# Designing a minibinder for isopentenyl-diphosphate Delta-isomerase

The target is isopentenyl-diphosphate Delta-isomerase from Vibrio.

Target sequence: MTSATERVVLIDSNYQPIGTAEKASIHDENTPLHLAFSCYLFNDLNQVLLTRRSLEKIAWPGVWTNSFCGHPLPEEVFSDAVYRRADYELGAKISDIRCVCEEFHYYARDSSGVIENEFCPVFQARLSSELAPRATEVADFVWIDFDELLHSVQSAPFAFSPWMCEQLSKRELVAHIKQGLLF

Starting binder: QSPADAANMTVEEWLIRTLRRKLRRFLNYLDGDDDDDDAEDFPFTPRDLEFFEWALEYLLERQQ

Modelled complex:
Amino acid sequence: MTSATERVVLIDSNYQPIGTAEKASIHDENTPLHLAFSCYLFNDLNQVLLTRRSLEKIAWPGVWTNSFCGHPLPEEVFSDAVYRRADYELGAKISDIRCVCEEFHYYARDSSGVIENEFCPVFQARLSSELAPRATEVADFVWIDFDELLHSVQSAPFAFSPWMCEQLSKRELVAHIKQGLLF
Amino acid sequence: QSPADAANMTVEEWLIRTLRRKLRRFLNYLDGDDDDDDAEDFPFTPRDLEFFEWALEYLLERQQ
Repeated sequence: MTSATERVVLIDSNYQPIGTAEKASIHDENTPLHLAFSCYLFNDLNQVLLTRRSLEKIAWPGVWTNSFCGHPLPEEVFSDAVYRRADYELGAKISDIRCVCEEFHYYARDSSGVIENEFCPVFQARLSSELAPRATEVADFVWIDFDELLHSVQSAPFAFSPWMCEQLSKRELVAHIKQGLLF
Repeated sequence: QSPADAANMTVEEWLIRTLRRKLRRFLNYLDGDDDDDDAEDFPFTPRDLEFFEWALEYLLERQQ
């Protein structure tokens, strides 16, 4: 009995299923690779939404990070996954979803010893509604100028999620985001 | 400049494109014309190899 990917295995740290739960999270060797996505959400002033992870998250609780992340369901088109998580986490309608990094590998151990091993594209999108963040996902949020965010992650990386710091260190990713803001 | 943005792809389509891109990188390595690139090292890390195994298993299962 096997099967892999549609195992989104992941369950968020609150044990909420977001797809089929799969593969026990306990691994004697390491956390299996699984798919995700990250998204950077922009408003009409070209500011990016930063969100603070809910304190109920097991991994990196209370940490400031990119707008939202999620896991696609089996056979889902990525944009549908991005729409679905924007609505679920932020109460947000969005538009103009585009990929700014085709693949990003994230491998890290958090302070509790949990290893994350994710492979994901990174997207940007535009907000087209008000926000109504879900308190179990988002503890706080702020809009910040993108160039100020870039400076901040370089100057104080410890204040942000390590994956956002790593993503924003990639020149090509940053260039693609800026191209999308020219419109 | 992406004729097919990943946002418009299913997971399966995106995996196939990713595998093709990684294979092309390997084929370029075998051609031996990457003097200036990285460390002339084999172009895949252990994580790439883990990804290949996982992706192929996923795709083979979806052929059903």

Every structure here is a computed model, and every binding outcome is a prediction drawn from such models, not a measurement.

## 1. Trp14→Ile/Trp54→Gln/Arg62→Tyr

How does changing a tryptophan in each helix, plus an arginine, affect the starting binder, our first reference?

Result: Predicted affinity decreases sharply, and the reference stays. Originally, Trp14 lies against target Leu35, Phe78 and Pro121, Trp54 covers target Leu33 and Leu35, and Arg62 forms a salt bridge with target Glu75. The variant cannot be placed reliably, perhaps because smaller side chains cover this hydrophobic surface poorly.

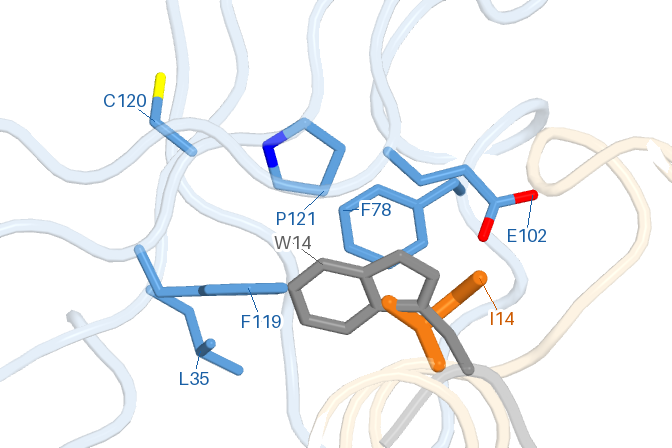
Trp14→Ile near target Leu35, Phe78 and Pro121, with the old side chain gray, the new one orange and target residues blue. Throughout, dashed lines are the polar contacts of just the one model drawn; the text follows the consensus of the predictions, so the two can differ.

## 2. Glu12→Pro/Pro46→Asp

What if helix 1 gains a proline and helix 2 loses one?

Result: The variant ranks higher and becomes the reference. Pro12 rests against target Glu75, whereas Glu12 has no lasting contact; neither residue at binder position 46 has one. Proline may suit the helix's first turn while removing negative charge near an acidic patch, though either mutation could be responsible.

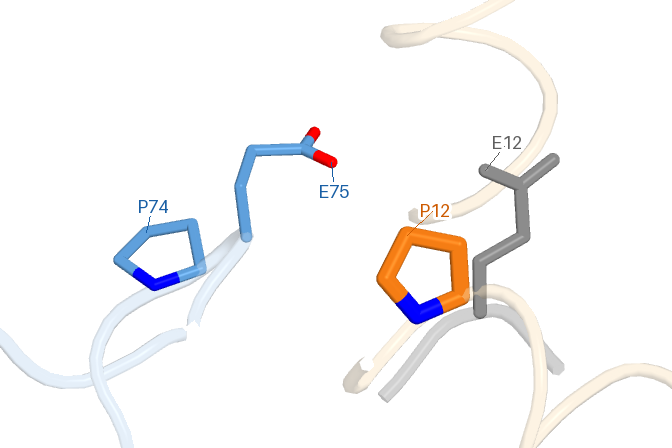
Glu12→Pro beside target Pro74 and Glu75.

## 3. Ala7→Gly/Phe51→Tyr

What follows from removing a loop methyl group and adding a hydroxyl in helix 2?

Result: The variant ranks far lower and is dropped. In the reference, Ala7 hydrogen-bonds through its backbone to target Ser79 and touches target Phe123, while Phe51 meets target Phe119. No dependable binding arrangement emerges. Glycine may loosen the loop, or the hydroxyl may be costly to bury.

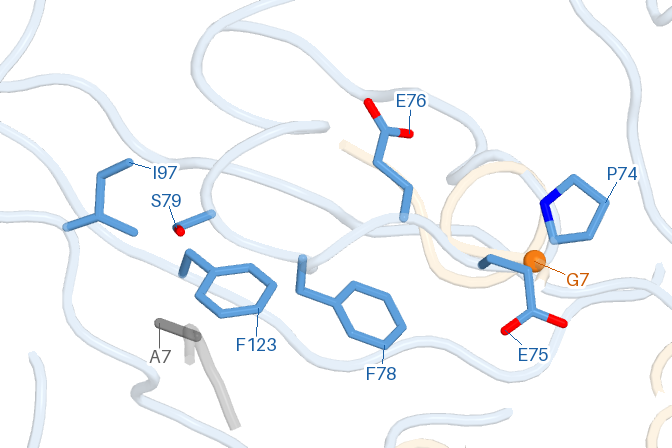
Ala7→Gly, overlaid on the earlier pose, near target Ser79 and Phe123.

## 4. Ala6→Gly/Thr10→Ile

How does the opening loop respond to glycine and isoleucine?

Result: A large decrease in predicted affinity leaves the reference unchanged. There, Ala6 sits against target Cys99, and Thr10 grazes target residues 75–78. The variant's placement is uncertain. Added flexibility, or losing a threonine that could cap helix 1, might explain this.

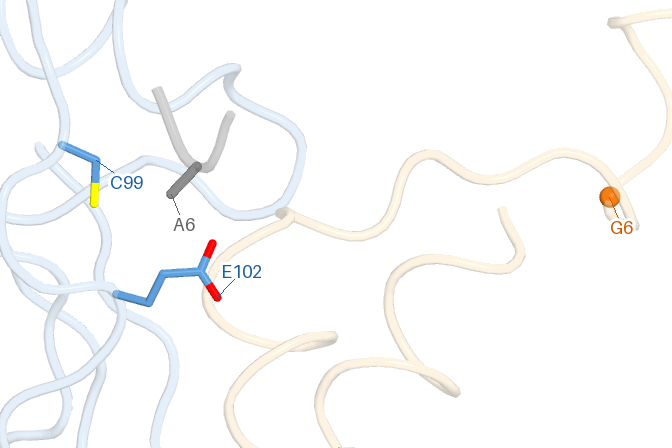
Ala6→Gly, overlaid on the earlier pose, near target Cys99 and Glu102.

## 5. Arg17→Phe/Glu50→Met

What happens when a charged residue in each helix becomes hydrophobic?

Result: Predicted affinity decreases, so neither mutation is kept. Phe17 touches target Glu102 but cannot reproduce arginine's salt bridge. Met50 loses the hydrogen bond that Glu50 makes to target Tyr15 in this reference, and only brushes target Leu33 and Asn117. Polar partners seem better suited here.

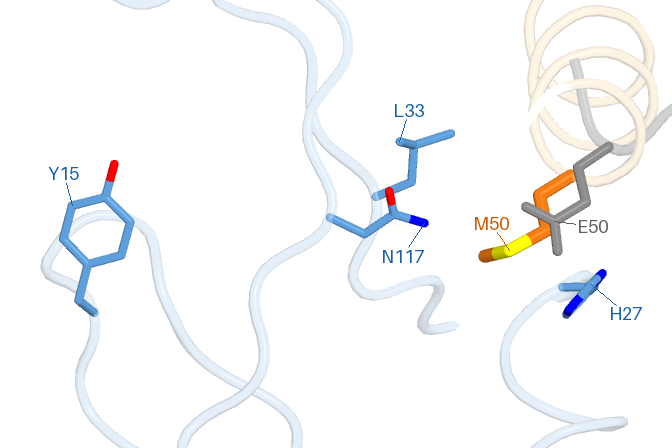
Glu50→Met among target Tyr15, Leu33 and Asn117.

## 6. Trp14→Phe/Trp54→Phe

How do phenylalanines compare with the two tryptophans?

Result: Predicted affinity increases, making this the reference. Phe14 keeps target Phe78, Phe119 and Pro121, gives up Leu35, and touches Glu102 without the former hydrogen bond. Phe54 keeps target Leu33 and Leu35, trading Val9 and Ile11 for His34. Alongside variant 1, this suggests that the surface suits aromatic rings, with compact ones sufficient.

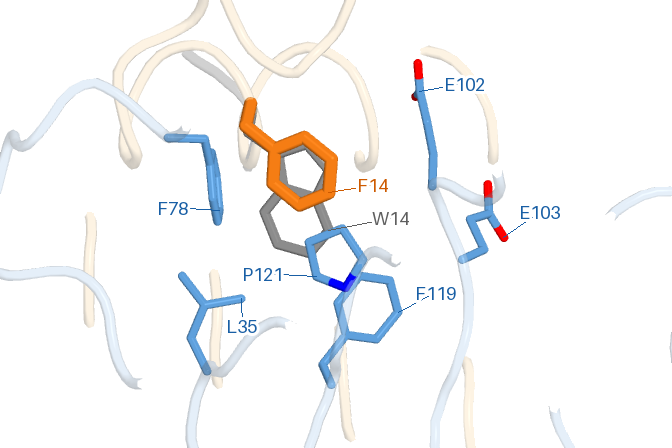
Trp14→Phe among target Phe78, Phe119 and Pro121.

## 7. Glu50→Arg/Phe51→His

What does a charge reversal beside a new histidine do in helix 2?

Result: This pair ranks lower and is set aside. Arg50 loses glutamate's contact with target Leu33 and hydrogen bond to target Asn117. The binder shifts, and His51 meets target Asn14 instead of Phe119. Binder Lys22 also loses its salt bridge to target Glu103, suggesting that the original pair helps orient the whole binder.

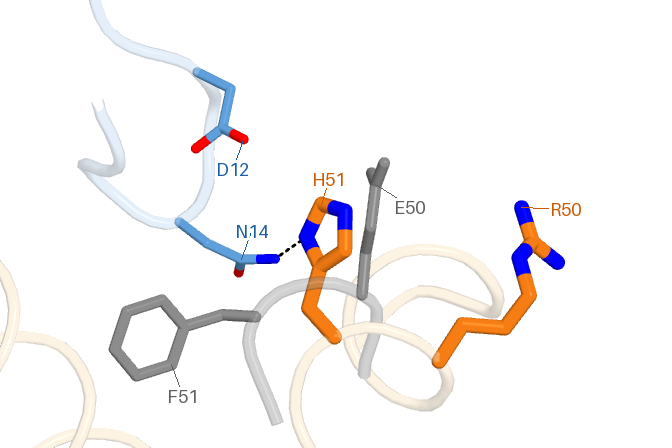
Glu50→Arg/Phe51→His near target Asp12 and Asn14, with the old binder overlaid on the new pose.

## 8. Phe14→Arg/Arg47→Lys

How does arginine in helix 1 fare alongside lysine in helix 2?

Result: Predicted affinity decreases steeply, and the reference holds. Phe14 occupies the target's Phe78/Phe119/Pro121 patch, while Arg47 hydrogen-bonds to the backbone of target His105. The variant finds no convincing position, plausibly because burying a charge among those rings is unfavorable.

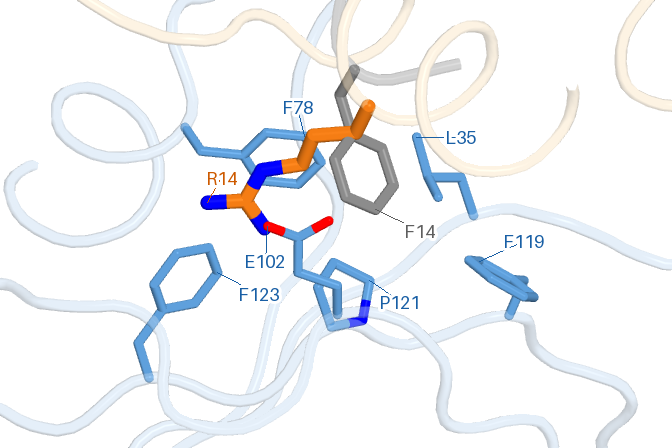
Phe14→Arg, overlaid on the earlier pose, near target Phe78, Phe119 and Pro121.

## 9. Ala6→Phe/Val11→Ile

What comes of enlarging hydrophobic residues in the opening loop and helix 1?

Result: Ranking far lower, the variant is discarded. Ala6 normally fits against target Cys99 and Glu102, and Val11 against target Leu35, Pro72 and Phe78. Either site may lack spare room, but the new complex is too uncertain to show this.

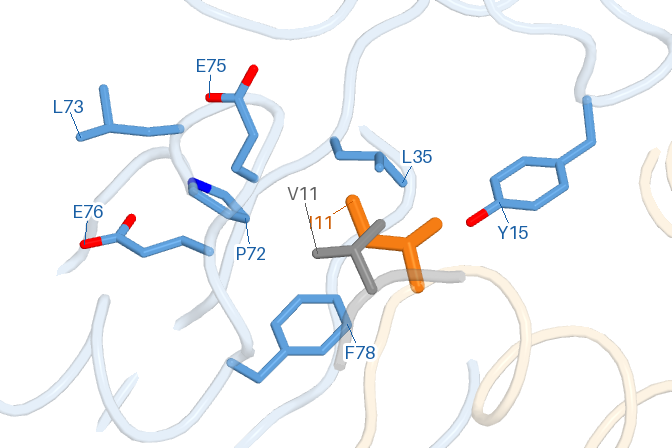
Val11→Ile among target Leu35, Pro72 and Phe78.

## 10. Thr18→Val/Phe42→Gly/Arg47→Gln

What if both helices and their connecting loop change together?

Result: The combination ranks higher and is carried forward as the reference. Val18 retains threonine's contact with target Glu103 but not Phe119. Gln47 still touches target His105, without the hydrogen bond, and binder position 42 makes no stable contact before or after. These contacts do not explain the gain.

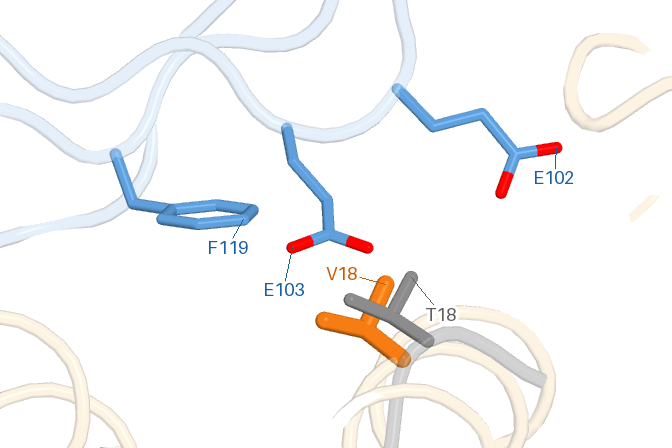
Thr18→Val near target Glu103 and Phe119.

## 11. Asn8→Leu/Ala39→Pro/Arg62→Leu

How do two loop mutations combine with a leucine late in helix 2?

Result: Predicted affinity is essentially unchanged, and the reference is retained. Binder position 8 still skims target Val77, and position 39 stays off the interface. Leu62 touches target Glu75 without arginine's salt bridge, so that bridge appears dispensable. Binder Glu40 also approaches the like-charged target Glu172.

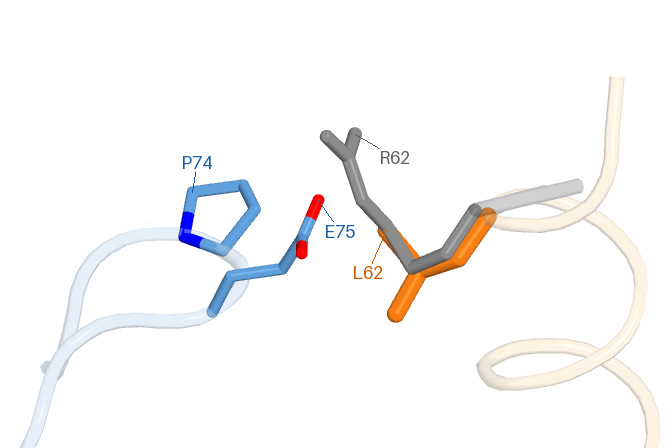
Arg62→Leu beside target Pro74 and Glu75.

## 12. Leu27→Glu/Ala39→Pro

What if the same loop proline accompanies a glutamate in helix 1?

Result: Predicted affinity decreases greatly, and the pair is rejected. Neither position holds the target before or after, yet the binder shifts, parting Gln47 from target His105 and Glu50 from target Leu33 and Asn117. Since variant 11 tolerates Pro39, Glu27 is the likelier cause, perhaps by disturbing the binder's own packing.

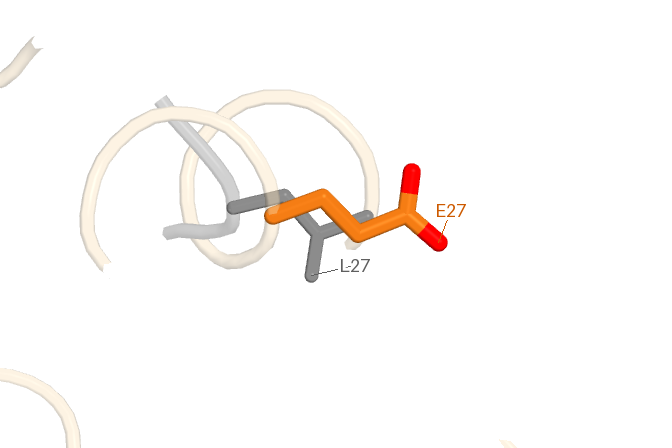
Leu27→Glu, with no target residue close enough to draw.

## 13. Pro12→Arg/Arg25→Phe

How does helix 1 respond to gaining one arginine and losing another?

Result: It ranks far lower, leaving the reference in place. Arg12 only grazes target Glu75, where proline sits snugly, and Phe25 forfeits a salt bridge to target Glu103. The binder shifts, possibly because one or both of these anchors are gone.

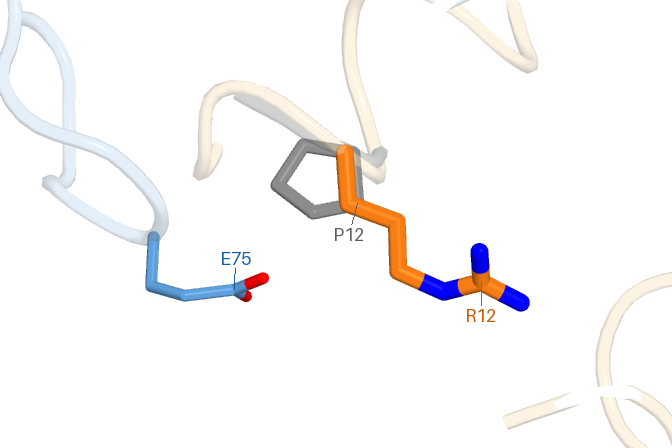
Pro12→Arg beside target Glu75.

## 14. Phe26→His/Glu61→Ala

What do histidine in helix 1 and alanine in helix 2 change?

Result: The ranking stays about level, and neither is adopted. Binder position 26 has no persistent target contact either way, and Ala61 loses only a glancing touch on target Val9. Both positions appear peripheral.

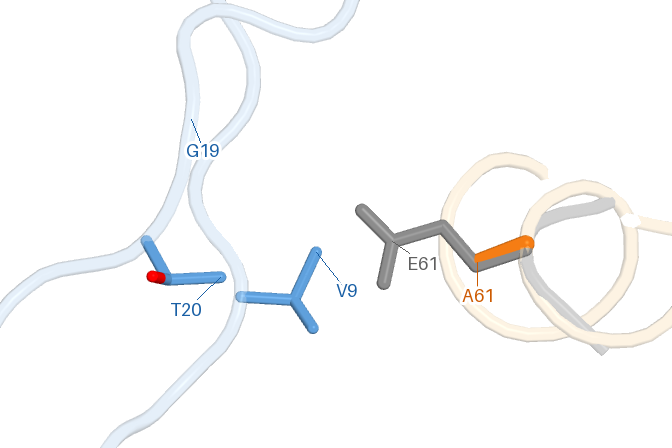
Glu61→Ala near target Val9, Gly19 and Thr20.

## 15. Phe54→Asn/Glu61→Asn

What is the effect of two asparagines in helix 2?

Result: Predicted affinity decreases, and the reference stands. Asn54 leaves the target's Leu33/His34/Leu35 patch and scarcely reaches target Ser13 and Asn14. Asn61 loses the faint contact with target Val9. Because variant 14 tolerates replacing Glu61, the missing ring is the more probable cause.

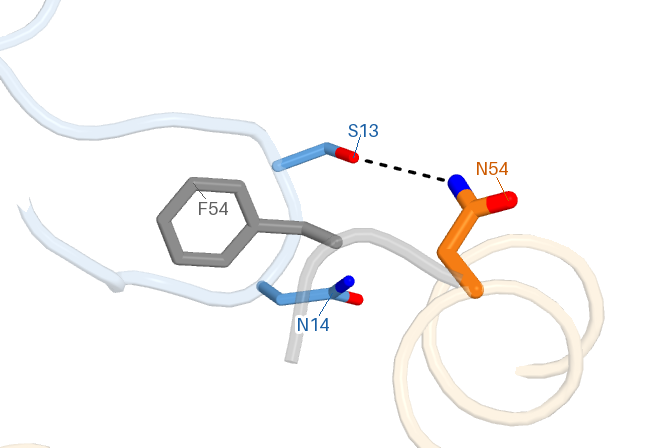
Phe54→Asn near target Ser13 and Asn14, with the old binder overlaid on the new pose.

## What the predictions favor

Variant 10 is the overall best, ranking far higher than the start. It carries Glu12→Pro/Trp14→Phe/Thr18→Val/Phe42→Gly/Pro46→Asp/Arg47→Gln/Trp54→Phe.

Final binder: QSPADAANMTVPEFLIRVLRRKLRRFLNYLDGDDDDDDAEDGPFTDQDLEFFEFALEYLLERQQ

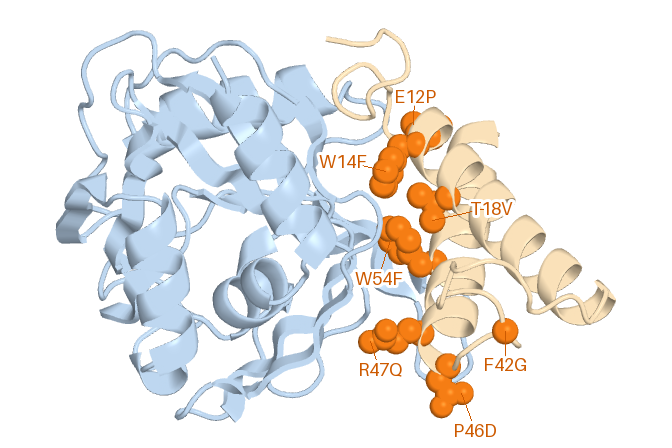
The final complex, with the target pale blue, the binder pale orange and mutated side chains as orange spheres.

The predictions favor a hydrophobic center: binder Val11 against target Leu35, Pro72 and Phe78, and phenylalanines at binder positions 14, 51 and 54 covering target Phe78, Phe119, Leu33 and Leu35. Around it, they favor positive residues at binder positions 17, 21, 22 and 25 facing target Glu102 and Glu103, and a hydrogen-bonding glutamate at 50. Small alanines at binder positions 6 and 7, with proline at 12, appear to suit the stretch that pairs with the target's backbone.

Because mutations come in groups, individual roles remain inferences. Still, the predictions argue against glycine or extra bulk at the close-fitting loop sites, polar replacements for the central rings, loss of helix 1's salt bridges, and negative charge at binder position 27.